Design review of a minibinder against a bacterial DUF2087 domain-containing protein

The binder covers a patch of helix and loop on a bacterial DUF2087 domain-containing protein. Aromatic side chains make up much of this surface, along with several lysines and arginines and a loop aspartate.

Target sequence: MTAENQLVEESDTRFIKGYFREGPNGPLAFFPTKEKKRLAILRRLINRFDPQRTYTEKEVNEILAETFPDYAILRRNLVEYGFLDRYADGSCYWVKC

Starting binder, 92 residues: DEAAFQRLLSLLAILYRALFELRTIQEGIAGGRRPNSPAARRRARELRRLIRRTIRAIRRLYRRYPDDPDFAFTRDDFDGFVADLRRLLAQQ

Predicted structure:
Amino acid sequence: MTAENQLVEESDTRFIKGYFREGPNGPLAFFPTKEKKRLAILRRLINRFDPQRTYTEKEVNEILAETFPDYAILRRNLVEYGFLDRYADGSCYWVKC
Amino acid sequence: DEAAFQRLLSLLAILYRALFELRTIQEGIAGGRRPNSPAARRRARELRRLIRRTIRAIRRLYRRYPDDPDFAFTRDDFDGFVADLRRLLAQQ
Repeated sequence: MTAENQLVEESDTRFIKGYFREGPNGPLAFFPTKEKKRLAILRRLINRFDPQRTYTEKEVNEILAETFPDYAILRRNLVEYGFLDRYADGSCYWVKC
Repeated sequence: DEAAFQRLLSLLAILYRALFELRTIQEGIAGGRRPNSPAARRRARELRRLIRRTIRAIRRLYRRYPDDPDFAFTRDDFDGFVADLRRLLAQQ
């Protein structure tokens, strides 16, 4: 673990509590720009999905909209970073890994 | 100062939401999904005023707490949001 990674991990703990001000299962205050911060948030968000079922895009949006009004950016990032998977047409989503 | 840090996080949230709404209005107009109506223009002006006030408030907090590591940690979020604003204003 490099010194930079150590500092990021410690800072992630502080800001995660600030970004999820009502706890890790509550609403997200804002979605940061930097990848490491985004990944930390997405690791929390994937736990709101049941790995044993599939979802329509509307169902994914409804779950994420409870967390954050800009739910589309969350959905796109969950897919891009490999937390959710989907068919190319968006007809079905599921937890990946 | 924990209370001041919580105020900073709240202001960053306000800034993000205002930028999100402004982008939604502008992209809807540009994409032909909504008219460039007087109501849309009025709301966009309100959002730009809110954004400016919020940026000023955030900058005041950064100036008041120049050596606080929690404040410093959030600076990349703020800079990213300001960059988003610049892109939105350039599209007008």

Two binder helices meet the target at the start. Helix 1 runs past target Arg21, Phe30 and Asp70, while helix 3 faces target Phe15, Tyr19 and Lys37. All structures and outcomes here are computed predictions, and none has been measured in a laboratory. Each variant is built from and compared with the working design, meaning the best design so far.

Variant 1. Histidine goes in place of binder Phe71, a helix 3 residue with no consistent target contact. The variant scores far below the starting design. No reliable binding pose is predicted, and interface contacts do not explain the loss. The phenylalanine may support the binder's own fold in a way that a more polar ring cannot.

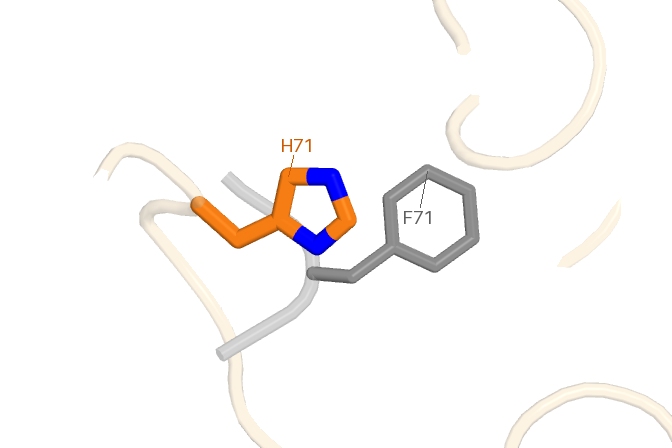
Histidine (orange) in place of binder Phe71 (gray), with no target residue, blue in the close-ups, near enough to draw. The close-ups each come from a single predicted structure, whose polar contacts are dashed; the description keeps to bonds found in a majority of the models.

Variant 2. The mutation is phenylalanine in place of Asp76 on helix 3, where the aspartate lies against target Lys34 and forms a salt bridge with target Lys37. The result falls far below the starting design, and the binder cannot be placed with confidence. A hydrophobic ring is probably a poor substitute for a negative charge beside these lysines.

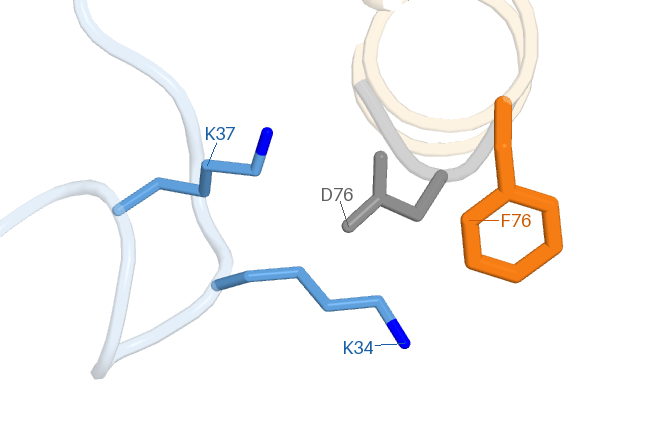
Phenylalanine in place of binder Asp76, with target Lys34 and Lys37.

Variant 3. Glutamine in place of Asp76 offers the same target lysines a polar but neutral side chain. This also scores far below the starting design, again without a dependable pose. Since both a ring and an amide fail, the likely requirement is the negative charge, perhaps together with aspartate's short reach.

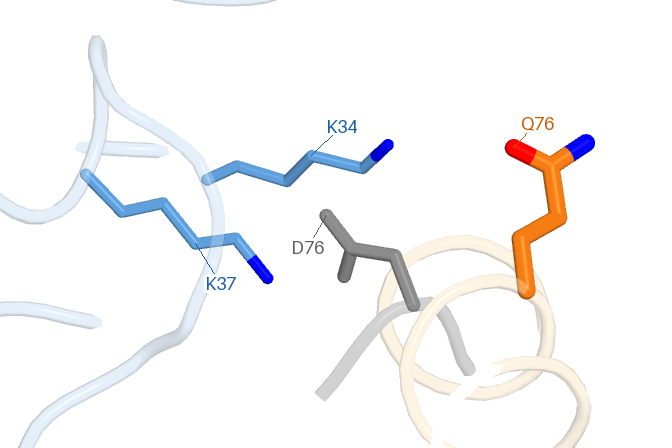
Glutamine in place of binder Asp76, overlaid on the earlier design's pose beside target Lys34 and Lys37.

Variant 4. Helix 3 takes methionine in place of Phe73 and glutamate in place of Asp77. Phe73 rests against target Phe15 and Lys37, with a backbone hydrogen bond to the latter. Asp77 hydrogen-bonds to target Tyr19, touches Phe30 and Pro32, and pairs with Lys37. Together the mutations score far below the starting design, and the predicted arrangement becomes uncertain. Hydrophobicity and charge are preserved, so shape probably matters at one or both positions.

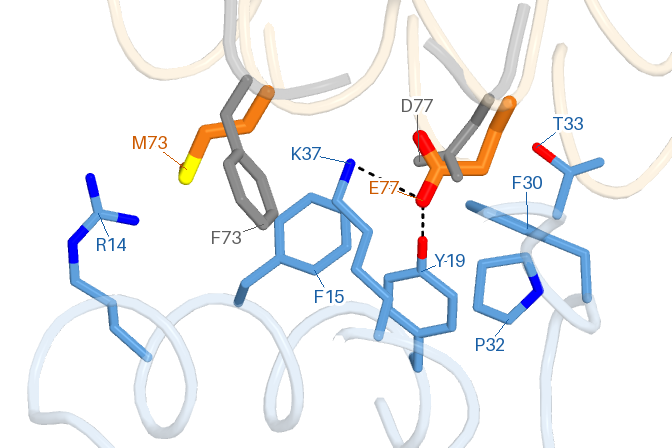
Methionine and glutamate in place of binder Phe73 and Asp77, near target Phe15, Tyr19, Phe30 and Lys37.

Variant 5. Phenylalanine goes in place of Leu85, which sits on helix 3 without steadily touching the target. The variant scores above the starting design and becomes the working design. The new ring makes no regular target contact either. Elsewhere, binder Leu9 shifts from target Gly18 to Tyr19, binder Phe73 reaches target Ile16, and binder Asp70 trades its salt bridge with target Arg14 for contact with Phe15. The benefit may be indirect, through the way the binder's helices settle together.

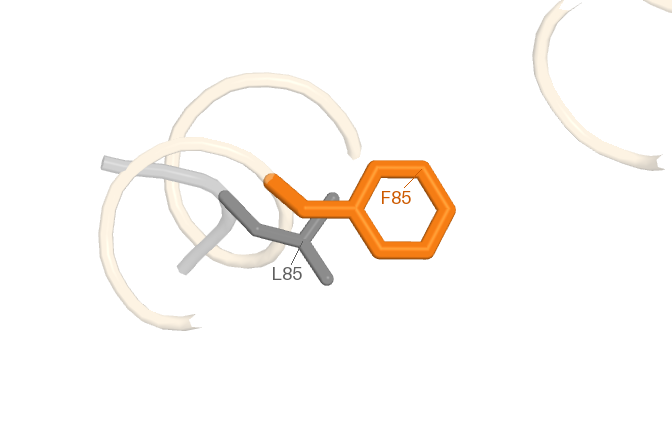
Phenylalanine in place of binder Leu85, with no target residue close enough to show.

Variant 6. This pairs phenylalanine in place of Leu9 on helix 1 with tyrosine in place of binder Pro69 on helix 3. The leucine contacts target Tyr19 and Phe30, and the proline grazes target Phe15. The pair scores below the working design. Phe9 keeps the leucine's partners and adds target Gly18, while Tyr69 finds no steady partner. Binder Asp70, Phe73 and Thr74 lose contact with target Phe15, Ile16 and Tyr19, respectively, suggesting that one mutation or both nudge helix 3.

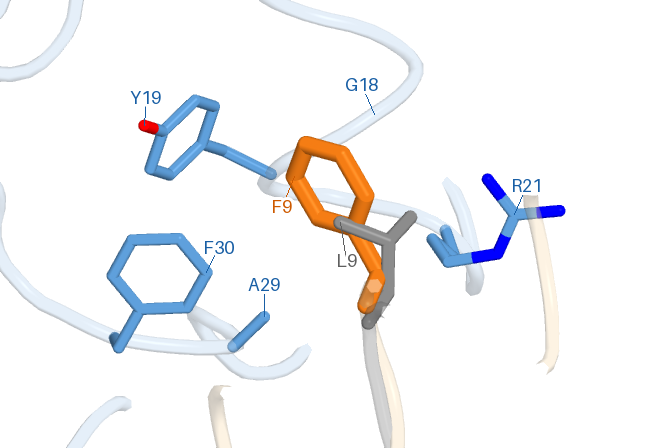
Phenylalanine in place of binder Leu9, with target Gly18, Tyr19, Arg21 and Phe30.

Variant 7. The mutations are glutamate in place of Leu9, which touches target Tyr19 and Phe30, and arginine in place of Phe73, which lies among target Asp12, Phe15, Ile16, Tyr19 and Lys37. The variant lands far below the working design. Glu9 forms a salt bridge with target Arg21, but Arg73 retains only the backbone hydrogen bond to Lys37. The new charge pair apparently cannot make up for the nonpolar contact lost at both sites.

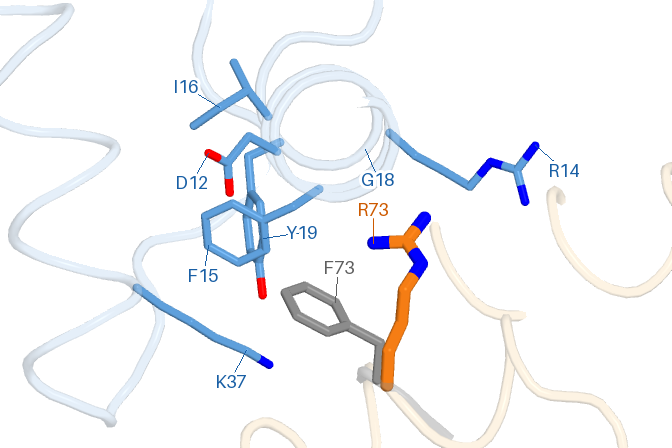
Arginine in place of binder Phe73, with target Asp12, Phe15, Ile16, Tyr19 and Lys37.

Variant 8. Aspartate goes in place of Ser10 on helix 1, and tyrosine in place of Phe81 on helix 3. The serine hydrogen-bonds to target Arg21, and the phenylalanine leans on target Phe30. This scores above the working design, and both mutations are carried forward. Asp10 makes a salt bridge with Arg21, while Tyr81 keeps Phe30, touches target Thr33 and hydrogen-bonds to the backbone of target Phe31. Among other shifts, binder Glu2 and Phe5 now meet target Lys17. Either new polar interaction could account for the gain.

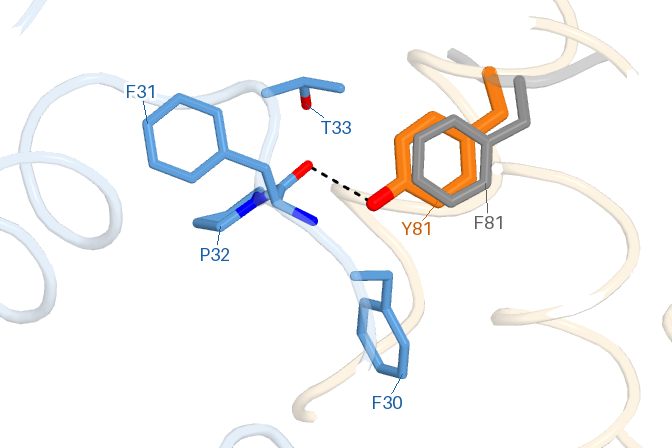
Tyrosine in place of binder Phe81, beside target Phe30, Phe31, Pro32 and Thr33.

Variant 9. Serine in place of Leu9 accompanies asparagine in place of Asp77. The leucine now touches target Gly18, Arg21 and Phe30. The aspartate hydrogen-bonds to target Tyr19 and the Thr33 backbone, and pairs with Lys37. The outcome is far below the working design. Ser9 makes only a hydrogen bond to the Gly18 backbone, and Asn77 keeps the hydrogen bonds but loses the salt bridge. The missing charge, the missing hydrophobic bulk or both are likely responsible.

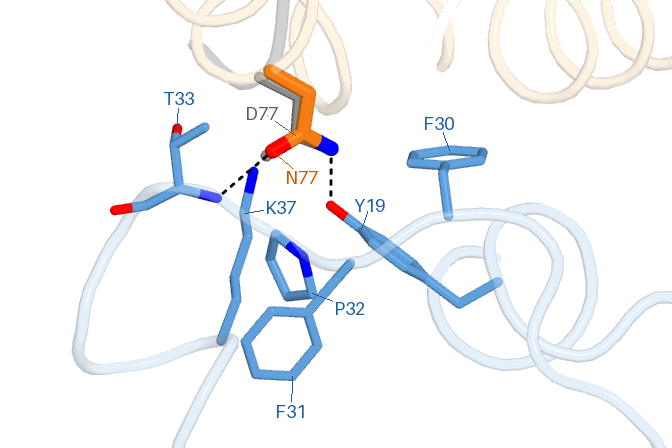
Asparagine in place of binder Asp77, with target Tyr19, Phe30, Thr33 and Lys37.

Variant 10. Near the start of helix 1, aspartate goes in place of Glu2, which has a salt bridge to target Lys17. The variant scores about level with the working design and is not kept. The shorter acid scarcely reaches Lys17, so that salt bridge seems to contribute little.

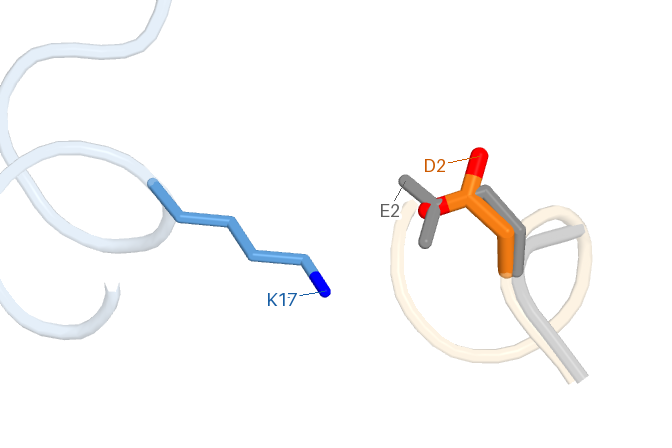
Aspartate in place of binder Glu2, with target Lys17.

Variant 11. Histidine in place of Tyr16 comes with glutamate in place of Tyr81. From helix 1, Tyr16 contacts target Phe30, Phe31 and Phe68 and hydrogen-bonds to target Asp70, while Tyr81 meets target Phe30, Thr33 and the Phe31 backbone. The pair scores far below the working design, and no trustworthy pose emerges. Removing both tyrosines probably leaves the target's aromatic patch poorly covered, though their separate shares are unknown.

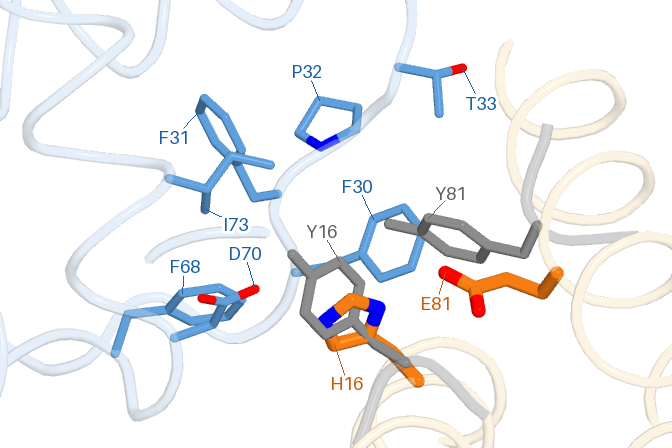
Histidine and glutamate in place of binder Tyr16 and Tyr81, with target Phe30, Phe31, Thr33, Phe68 and Asp70.

Variant 12. Isoleucine goes in place of Thr54 on helix 2, which has no regular target contact, and tyrosine in place of Thr74 on helix 3, which just brushes target Lys37. Scoring above the working design, this variant replaces it. Tyr74 lies against target Gly18, Tyr19 and Phe30 and hydrogen-bonds to the backbone of Arg14 and Gly18, while Ile54 gains no target partner. A ring that fills space and anchors its hydroxyl is a plausible explanation, but a contribution from Ile54 through the fold cannot be excluded.

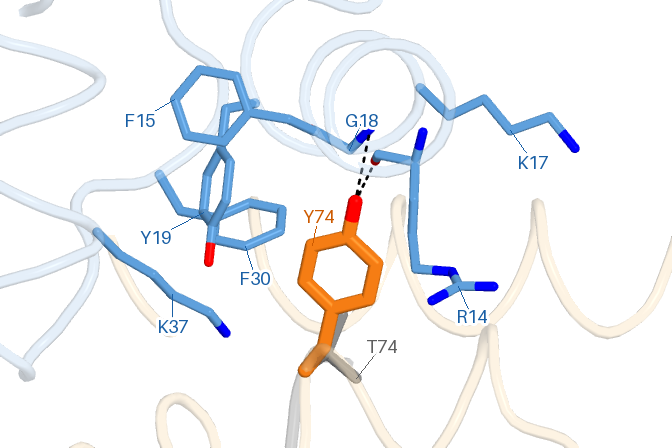
Tyrosine in place of binder Thr74, with target Arg14, Gly18, Tyr19, Phe30 and Lys37.

Variant 13. Helix 1 receives arginine in place of both Phe5, which touches target Lys17, and Gln6, which hydrogen-bonds to target Arg21. The result is roughly even with the working design, which stays. Arg5 has no lasting contact, and Arg6 puts a positive charge near Arg21. This end of the helix appears tolerant, perhaps because solvent screens the charges.

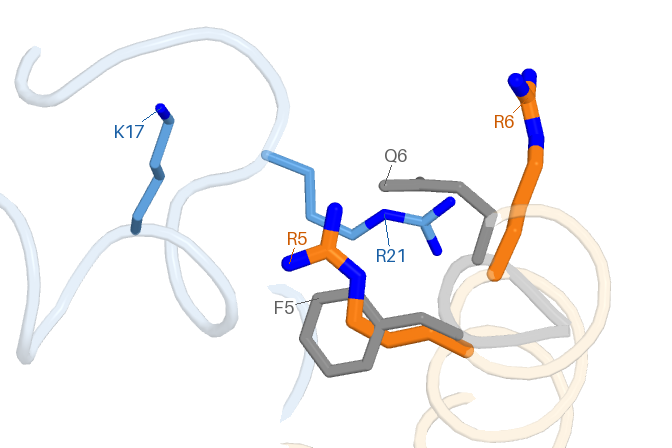
Arginines in place of binder Phe5 and Gln6, with target Lys17 and Arg21.

Variant 14. Glutamate goes in place of binder Pro69, now in slight contact with target Arg14, and glutamine in place of Tyr81, which meets target Phe30, Phe31 and Thr33. The variant scores about the same as the working design and is set aside. Glu69 only grazes Arg14, Gln81 hardly reaches Phe30, and binder Asp76 and Asp77 lose their hydrogen bonds to Thr33. Tyr81 thus seems dispensable in this background, possibly because Tyr74 also covers Phe30, although Glu69 could be offsetting a loss.

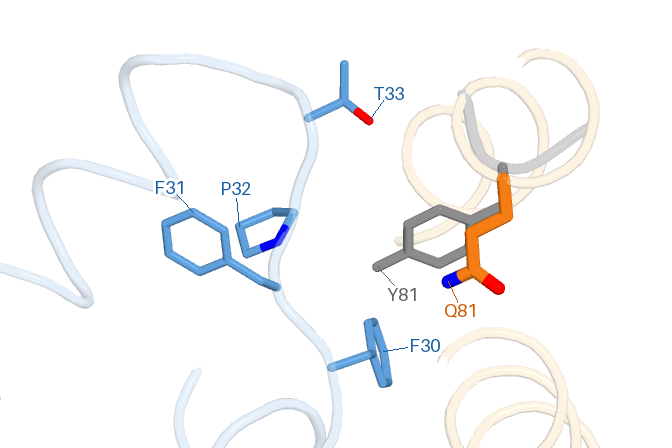
Glutamine in place of binder Tyr81, beside target Phe30, Phe31, Pro32 and Thr33.

Variant 15. The mutation is phenylalanine in place of Leu12, a helix 1 neighbor of target Phe30. It scores on a par with the working design, so leucine is retained. The ring touches the same residue, and binder Asp70 picks up a salt bridge to target Lys17. Either hydrophobic side chain appears sufficient.

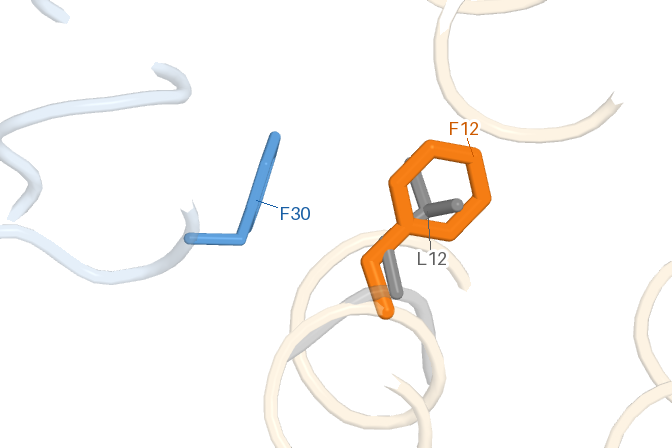
Phenylalanine in place of binder Leu12, with target Phe30.

Variant 16. Histidine goes in place of Arg23, a helix 1 residue without a steady target partner. The variant essentially ties the working design and is not adopted. Histidine finds no partner either, which fits a position outside the interface.

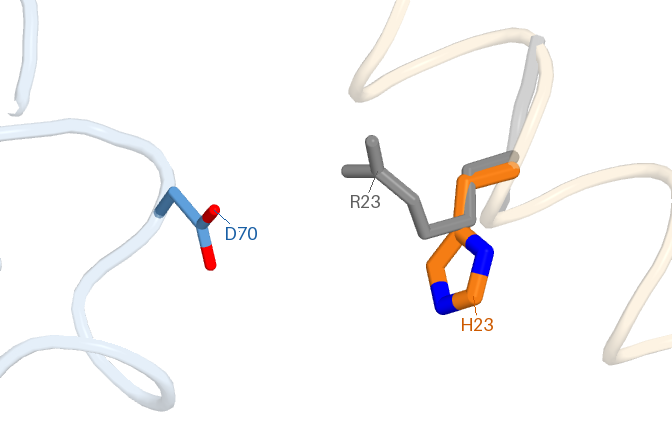
Histidine in place of binder Arg23, with target Asp70.

The best design overall is variant 12, which scores far above the start and has a confidently predicted interface. It carries Phe85 from variant 5, Asp10 and Tyr81 from variant 8, and its own Ile54 and Tyr74.

Final sequence: DEAAFQRLLDLLAILYRALFELRTIQEGIAGGRRPNSPAARRRARELRRLIRRIIRAIRRLYRRYPDDPDFAFYRDDFDGYVADFRRLLAQQ

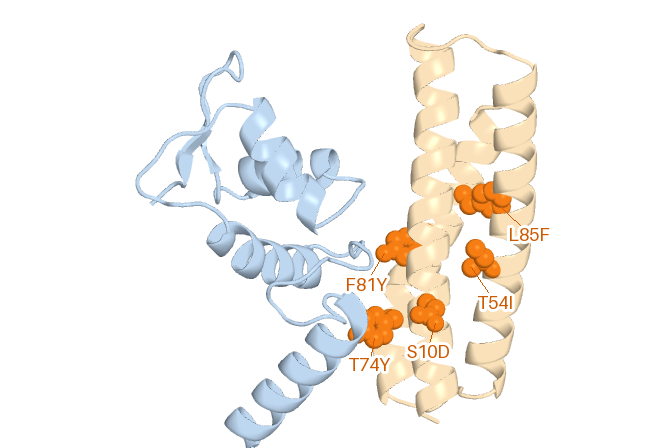
The final complex, with the target pale blue, the binder pale orange and side chains that differ from the start as orange spheres.

The predictions favor a binder that covers target Phe30 and the nearby aromatic residues with nonpolar side chains and presents acids to target Lys37. On helix 3, that means aspartates at 76 and 77, phenylalanine at 73 and tyrosine at 74. On helix 1, it means leucine at 9, leucine or phenylalanine at 12, tyrosine at 16 and aspartate at 10 facing target Arg21. The case for Asp76 is the most direct, since most of the others rest on paired mutations. Phenylalanines at binder positions 71 and 85 are also favored despite lacking steady target contact, while positions 2, 5, 6 and 23 appear tolerant, as does 81 to glutamine in the final background. The changes to avoid, on these predictions, are neutralizing the acids that face Lys37 and putting polar or charged side chains in place of binder Leu9, Tyr16, Phe71 or Phe73.